# Shaping a nanobody against acylphosphatase

Our target was an acylphosphatase from Alphaproteobacteria, a small enzyme that hydrolyzes acyl phosphates. The site spanned several strands and neighboring loops, including much of the C-terminal stretch.

The target sequence: MKKHLLIFGKVQGVGFRNWLYVKATEKNVHGWVKNTIKGEVEALLIGNNKDVNEIIKQCEIGPSTSRVMEIKIQDYKQDYFGKSFSVIH

The starting binder, a 119-residue nanobody: QLQLQESGPGLVKPSETLSLTCTVSGGSVISDNAIVGWIRQPPGKGLEWIGHIFYDGNTEYEPSLENRVTISVDTSKNQFSLKLSSVTAADTAVYYCARQDFLENSSHRGQGTLVTVSS

A model of the two together, with the target as the first chain:
Amino acid sequence: MKKHLLIFGKVQGVGFRNWLYVKATEKNVHGWVKNTIKGEVEALLIGNNKDVNEIIKQCEIGPSTSRVMEIKIQDYKQDYFGKSFSVIH
Amino acid sequence: QLQLQESGPGLVKPSETLSLTCTVSGGSVISDNAIVGWIRQPPGKGLEWIGHIFYDGNTEYEPSLENRVTISVDTSKNQFSLKLSSVTAADTAVYYCARQDFLENSSHRGQGTLVTVSS
């Protein structure tokens, strides 16, 4: 399963990227997370269906300092060969 | 129309460094939503990922190559590069540069360039 997420709300400057890194590495989910210029958090999640779906559910809440308003999700159709979860600064 | 073109020597001596450049036209080499990287195909084998680099300069490399590989970006020339040190005959392959845009859900790859490691 490869999912591209765009996460809206009070999600930058609240530790979201580090929080997601921890969740992804706990479940051996690959990909990356970054902040966008528009104030969103953007992520690519790659892993088995159960683990990716569980992380998406956790992203609906986020870290305790965040307020997630919406998540836009699409299937990522291209190959991604990375074998870790990267925080992009 | 974004396009990628590999360039560099087609013959490299064992123990030396393989050095390739990818020139990007029709778009920026790297952006917030994109990564660039290198893959290769040894003769008679499938594609092998070498590594990629993100907008912020963070890199990820294939673990078996990690100690020998460097990928870098030169935004002023709209190029990115591969250096693979201490080459052997096992590094003979067609090398492709590639760019992915995660928001557009798109991928672009160069035509490939054969690099032969031989005495």
């Amino acid at each position: 399963m490869k999912k591209h997420l765009l996460i809206f709300g009070k999600v930058q400057g609240v530790g979201f990227r580090n929080w997601l890194y921890v969740k992804a590495t706990e479940k051996n989910v690959h990909g990356w997370v970054k902040n966008t210029i528009k104030g969103e958090v953007e992520a690519l999640l790659i892993g088995n269906n159960k683990d990716v779906n569980e992380i998406i559910k956790q992203c609906e809440i986020g870290p305790s300092t965040s307020r997630v308003m919406e998540i836009k999700i699409q299937d990522y159709k291209q190959d991604y060969f990375g074998k870790s979860f990267s925080v992009i600064h | 129309q974004l396009q990628l073109q590999e360039s560099g020597p087609g013959l490299v001596k064992p123990s030396e460094t393989l050095s390739l450049t990818c020139t990007v036209s029709g778009g920026s080499v790297i952006s917030d939503n994109a990564i660039v990287g290198w893959i290769r195909q040894p003769p008679g084998k499938g594609l092998e990922w070498i590594g990629h680099i993100f907008y912020d300069g963070n890199t990820e490399y294939e673990p078996s190559l990690e100690n020998r590989v460097t990928i870098s970006v030169d935004t002023s020339k709209n190029q990115f590069s591969l250096k693979l040190s201490s080459v052997t005959a096992a590094d003979t392959a067609v090398y492709y540069c590639a760019r992915q845009d995660f928001l557009e859900n798109s991928s672009h790859r160069g035509q490939g360039t054969l690099v032969t490691v031989s005495s």

Every structure and every verdict on binding here came from prediction, not measurement. Numbering runs sequentially along each chain, without an antibody scheme.

At the start, the binder's Phe54 and Phe102 lay against target Trp32, while framework residues Ile39 and Trp49 met target Phe81. Each variant was built from, and compared with, the best design so far, which we'll call the reference.

## 1. D56S and N105S

We began with D56S in CDR2 and N105S in CDR3, and the predicted effect on affinity was strongly detrimental. Asp56 had hydrogen-bonded to the backbone of target His89, and Asn105 to that of target Asp75 and Lys77. Serine may have been too short for those bonds, although no reliable pose emerged to check.

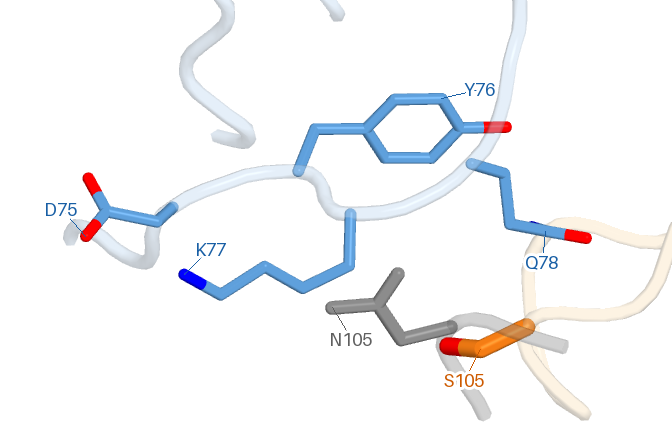
N105S beside target Asp75 through Gln78, with the old side chain gray, the new one orange and target residues blue. Only one of the repeated predictions is pictured each time, with dashes for its possible hydrogen bonds; only those that persist from model to model count as bonds in the text.

## 2. F102L and N105S

The variant with F102L and N105S, both in CDR3, was predicted to lower affinity. Phe102 had nestled among target Trp32, Leu44, Tyr76 and Tyr80. Leucine kept the hydrophobicity but gave up the flat ring, perhaps suiting those aromatic neighbors less well. The pose was uncertain, and N105S could also have contributed.

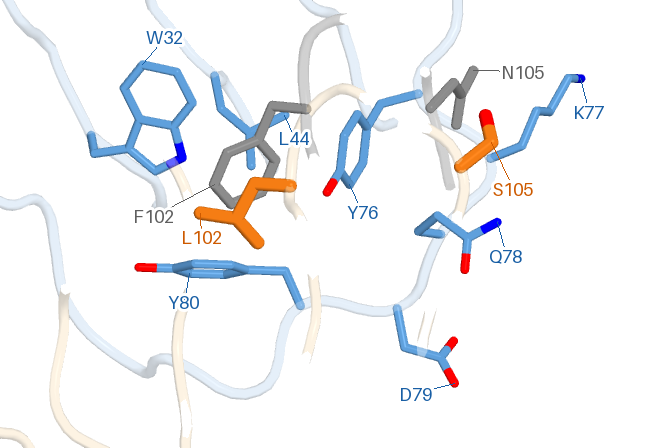
F102L and N105S near target Trp32, Leu44, Tyr76, Lys77 and Tyr80.

## 3. D32S and F102R

With D32S in CDR1 and F102R, the binder was expected to bind far less readily, and it found no convincing pose. Asp32 had bonded to target Lys34 through its own backbone, which serine retained. That made arginine's charge in a hydrophobic patch the likelier problem.

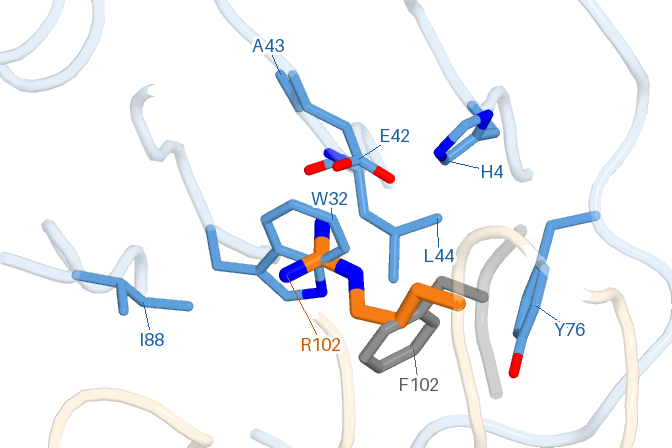
F102R laid onto the earlier pose, near target Trp32, Glu42, Leu44 and Tyr76.

## 4. N33G and D56S

For N33G in CDR1 with D56S, the computed effect on affinity was severely harmful. Asn33 had only grazed target Lys34 and Glu42, whereas Asp56 had rested on target Ile88 and His89. Glycine may have loosened CDR1, or serine weakened the CDR2 contact; the model was too uncertain to say.

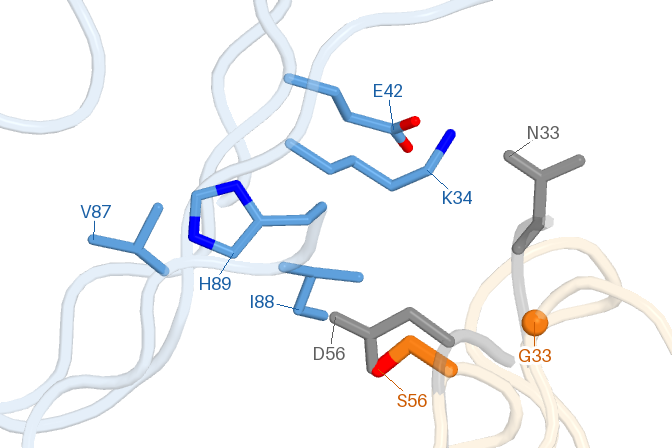
D56S and N33G with target Lys34, Glu42, Ile88 and His89.

## 5. N58T and Q100L

The variant pairing N58T in CDR2 with Q100L in CDR3 was predicted to enhance affinity, and became the reference. Position 58 brushed target Val87 before and after. Leu100 traded glutamine's hydrogen bonds, to target Tyr76 and the Asp79 backbone, for packing against target Tyr80. We couldn't tell which substitution brought the gain.

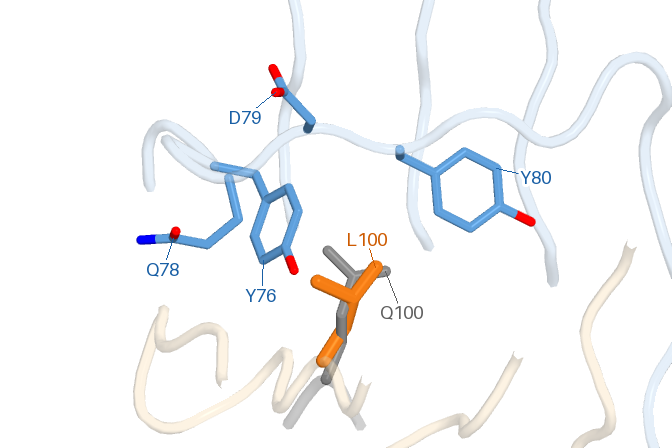
Q100L beside target Tyr76, Asp79 and Tyr80.

## 6. N33S and L100Q

After N33S and the reversion L100Q, the binder was expected to bind more readily. Gln100 recovered its hydrogen bonds, while Ser33 made no lasting contact where asparagine had skimmed target Glu42. So leucine was not needed to beat the start. This became the reference, carrying N33S and N58T forward.

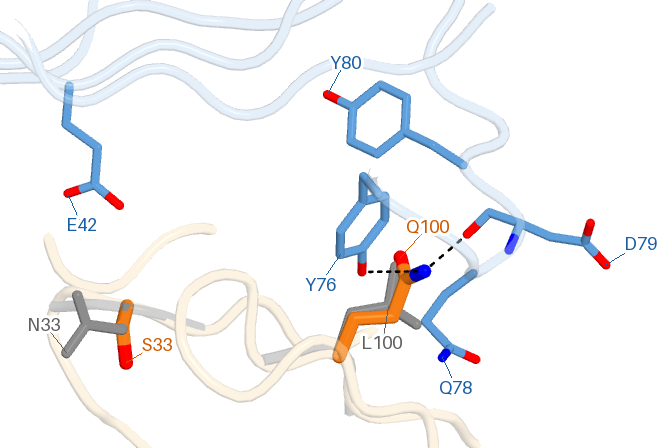
L100Q and N33S with target Glu42, Tyr76, Asp79 and Tyr80.

## 7. F102V and L103K

Next came F102V and L103K in CDR3, whose predicted effect on affinity was detrimental. Lys103 formed a salt bridge with target Glu42, which leucine had hardly reached. But the smaller Val102, while picking up target His4, lost target Tyr80, as did binder Ile35. The lost packing plausibly outweighed the new charge pair.

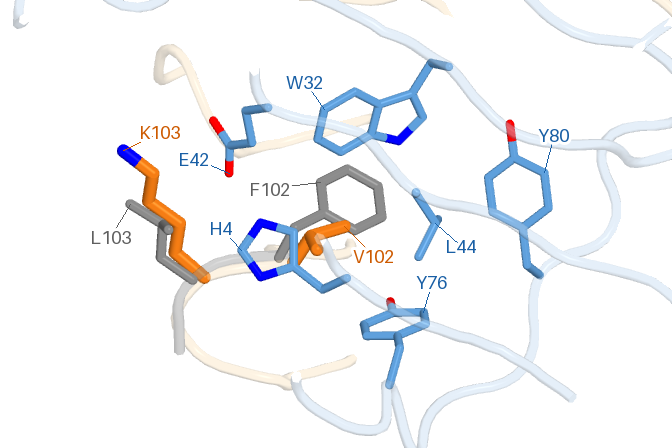
F102V and L103K among target His4, Trp32, Glu42 and Tyr80.

## 8. V36W and T58N

The variant with V36W in CDR1 and T58N was predicted to lower affinity sharply. Asn58 exchanged threonine's packing on target Ile88 for a hydrogen bond to the target's Val87 backbone. Neither residue at position 36 held a target contact, yet binder Phe102 lost target Leu44 and Tyr80. Perhaps the bulky tryptophan displaced CDR3.

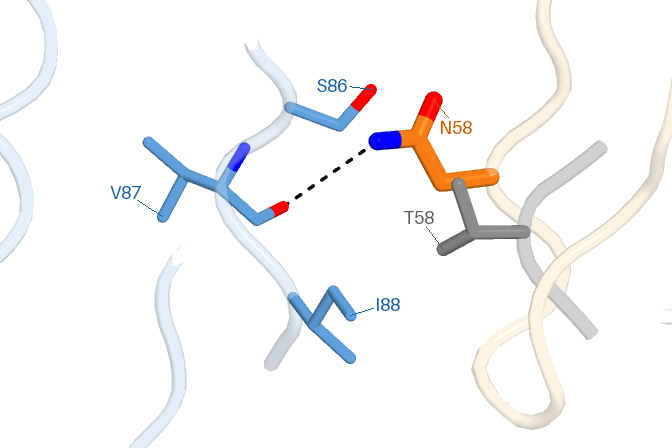
T58N beside target Ser86, Val87 and Ile88.

## 9. F54M and S106L

Given F54M in CDR2 and S106L in CDR3, the binder was expected to bind much less readily, with no dependable pose. Phe54 had pressed against target Trp32, Ser86 and Ile88, while Ser106 only skirted target Tyr76 and Gln78. Flexible methionine may have been a poor replacement for a rigid ring.

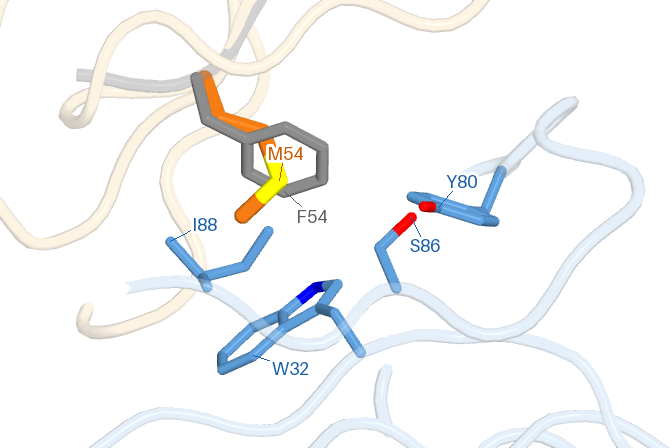
F54M laid onto the earlier pose, near target Trp32, Ser86 and Ile88.

## 10. F54L and E60L

For F54L and E60L, both in CDR2, the modelled effect on affinity was heavily detrimental. Glu60 had hydrogen-bonded to target Ser84 and the backbone of Lys83 and Ser84, something leucine's side chain cannot do. The ring at position 54 went too, and the unresolved pose left both losses suspect.

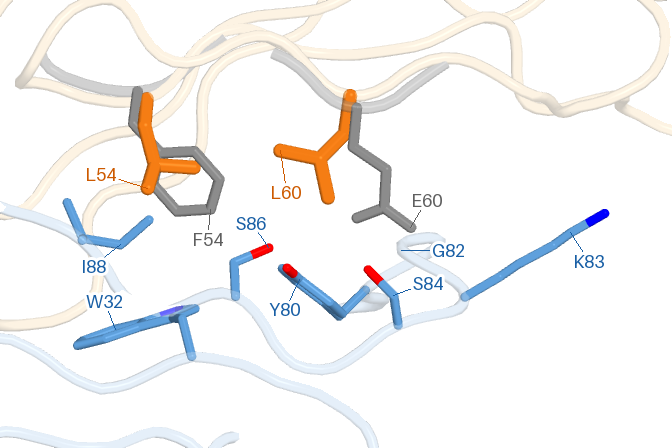
E60L and F54L laid onto the earlier pose, with target Trp32, Lys83, Ser84 and Ile88.

## 11. F54Y and D56K

The F54Y and D56K variant was predicted to reduce affinity greatly. Tyrosine added a hydroxyl where phenylalanine had met target Trp32, and lysine reversed the charge beside target His89. Either might have upset the fit, but the binder couldn't be placed reliably.

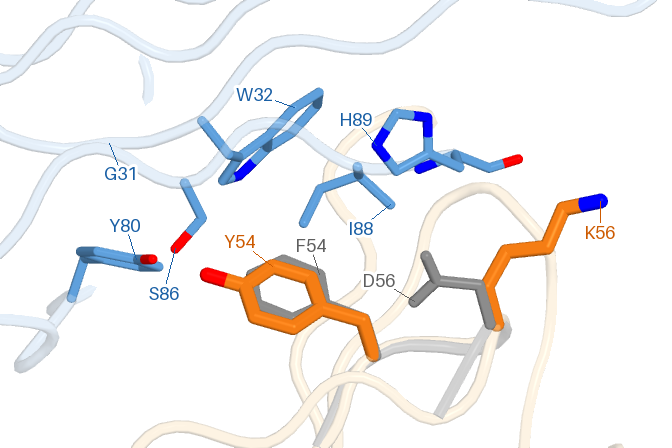
F54Y and D56K laid onto the earlier pose, near target Trp32, Ile88 and His89.

## 12. E60S and S107D

With E60S and S107D, the binder was expected to engage far less readily, and its position became unclear. Serine probably couldn't reach target Lys83 and Ser84 as glutamate had. Meanwhile, Asp107 put a charge into CDR3 where serine had leaned on target Gln78.

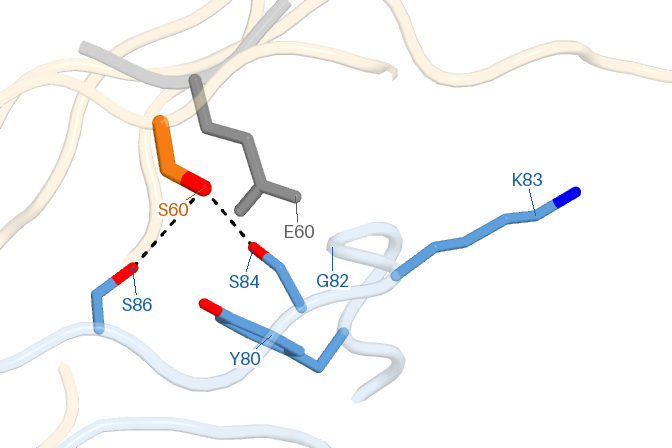
E60S beside target Gly82, Lys83 and Ser84.

## 13. F102D and S106T

The predicted effect of F102D with S106T was a steep loss of affinity. Threonine added just a methyl group at the interface's edge, but aspartate brought a carboxylate to the position facing target Trp32 and Leu44. Burying that charge would probably be costly, though no trustworthy pose showed it.

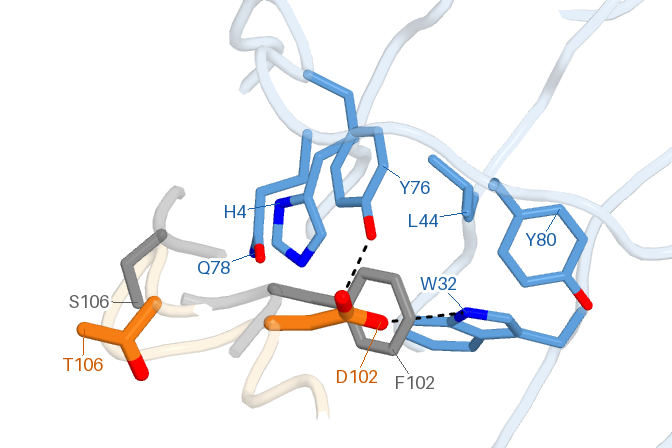
F102D and S106T with target Trp32, Leu44, Tyr76 and Gln78.

## 14. F54R and Y55F

The variant with F54R and Y55F in CDR2 was computed to bind far more weakly, without a settled pose. Tyr55, which had lain against target Lys34 and Ile88, lost only its hydroxyl. Replacing the ring beside target Trp32 with charged arginine seemed the greater disturbance.

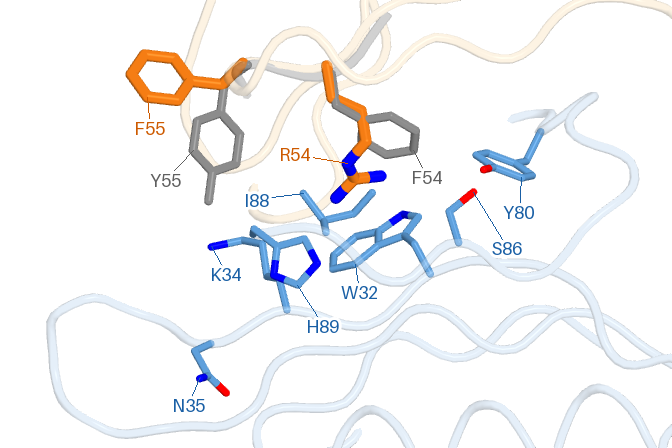
F54R and Y55F laid onto the earlier pose, near target Trp32, Lys34 and Ile88.

## 15. H52T and F102W

After H52T in CDR2 and F102W, the binder was expected to bind much less readily. Both original residues had touched target Tyr80. Threonine may have fallen short of it, or tryptophan overfilled phenylalanine's space; the doubtful geometry couldn't distinguish these.

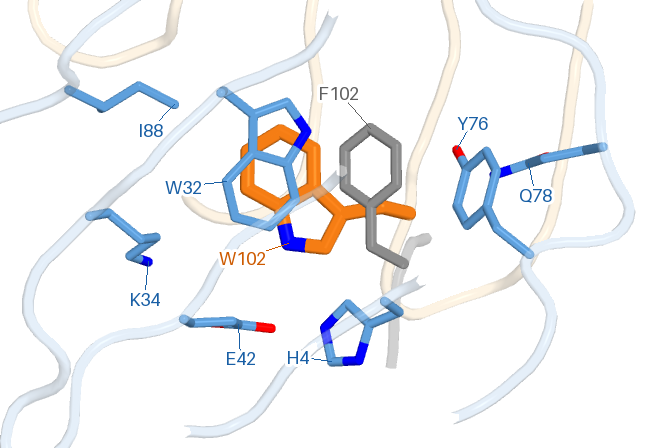
F102W among target His4, Trp32, Glu42 and Tyr76.

## 16. Y55M and D56G

For Y55M and D56G, the predicted effect on affinity was strongly beneficial, and both entered the reference. Met55 packed against target Ile37 instead of Lys34 and Ile88, while Gly56 gave up aspartate's hold on target Ile88 and His89. Now notice CDR1: binder Asp32 gained a salt bridge to target Lys34, packed against target Ile37 and bonded to its backbone. Methionine's pliable hydrophobic chain and glycine's backbone freedom may together have let the loops settle differently.

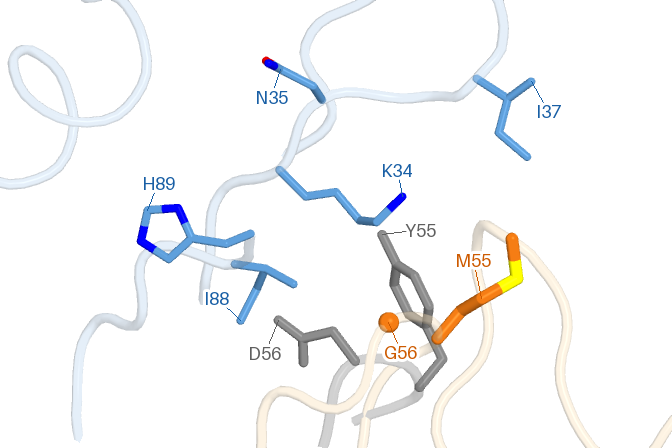
Y55M and D56G with target Lys34, Ile37, Ile88 and His89.

## 17. M55Y and T58E

The variant with M55Y and T58E was predicted to lower affinity substantially. Restored Tyr55 lost methionine's contact with target Ile37 and found no stable replacement. Glu58 merely grazed target Ile88, where threonine had packed. Losing either hydrophobic contact could have explained the drop.

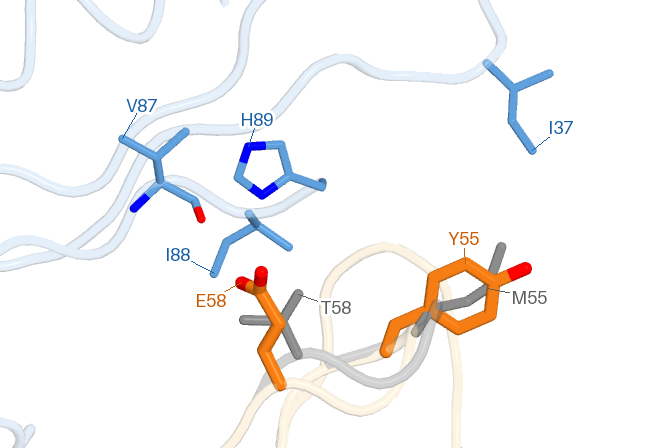
T58E and M55Y near target Ile37, Val87 and Ile88.

## What the target wanted

The best design was variant 16, carrying N33S, Y55M, D56G and N58T. It was predicted to bind far better than the start, with a confidently modelled interface.

Its sequence: QLQLQESGPGLVKPSETLSLTCTVSGGSVISDSAIVGWIRQPPGKGLEWIGHIFMGGTTEYEPSLENRVTISVDTSKNQFSLKLSSVTAADTAVYYCARQDFLENSSHRGQGTLVTVSS

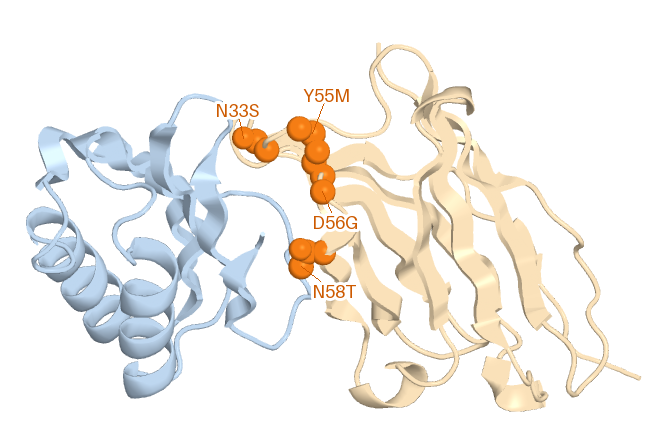
The final complex, with the target pale blue, the binder pale orange and side chains differing from the start as orange spheres.

So what did the predictions favor? Substitutions always came in pairs, so each lesson is an inference. At the center, they favored phenylalanine at binder positions 54 and 102, around target Trp32. Every variant replacing either fared worse, whether with an aliphatic, charged or larger aromatic side chain.

Around that core, they favored keeping polar side chains that reached the target's backbone: Glu60, Asn105 and, less decisively, Gln100. In CDR2, they favored Met55 against target Ile37, accompanied by Gly56, and Thr58 against target Ile88. Binder Asp56 was dispensable in that setting, although variants with serine or lysine there did badly.

In the final model, binder Asp32 paired with target Lys34, and Ser33 bonded to target Glu42. The framework's Ile39, Trp49 and Glu62 held the target loop from Phe81 to Lys83, but were never varied. Above all, the predictions argued against charge in the aromatic core, shortening the polar anchors at 60 and 105, and trading established packing for a new polar contact.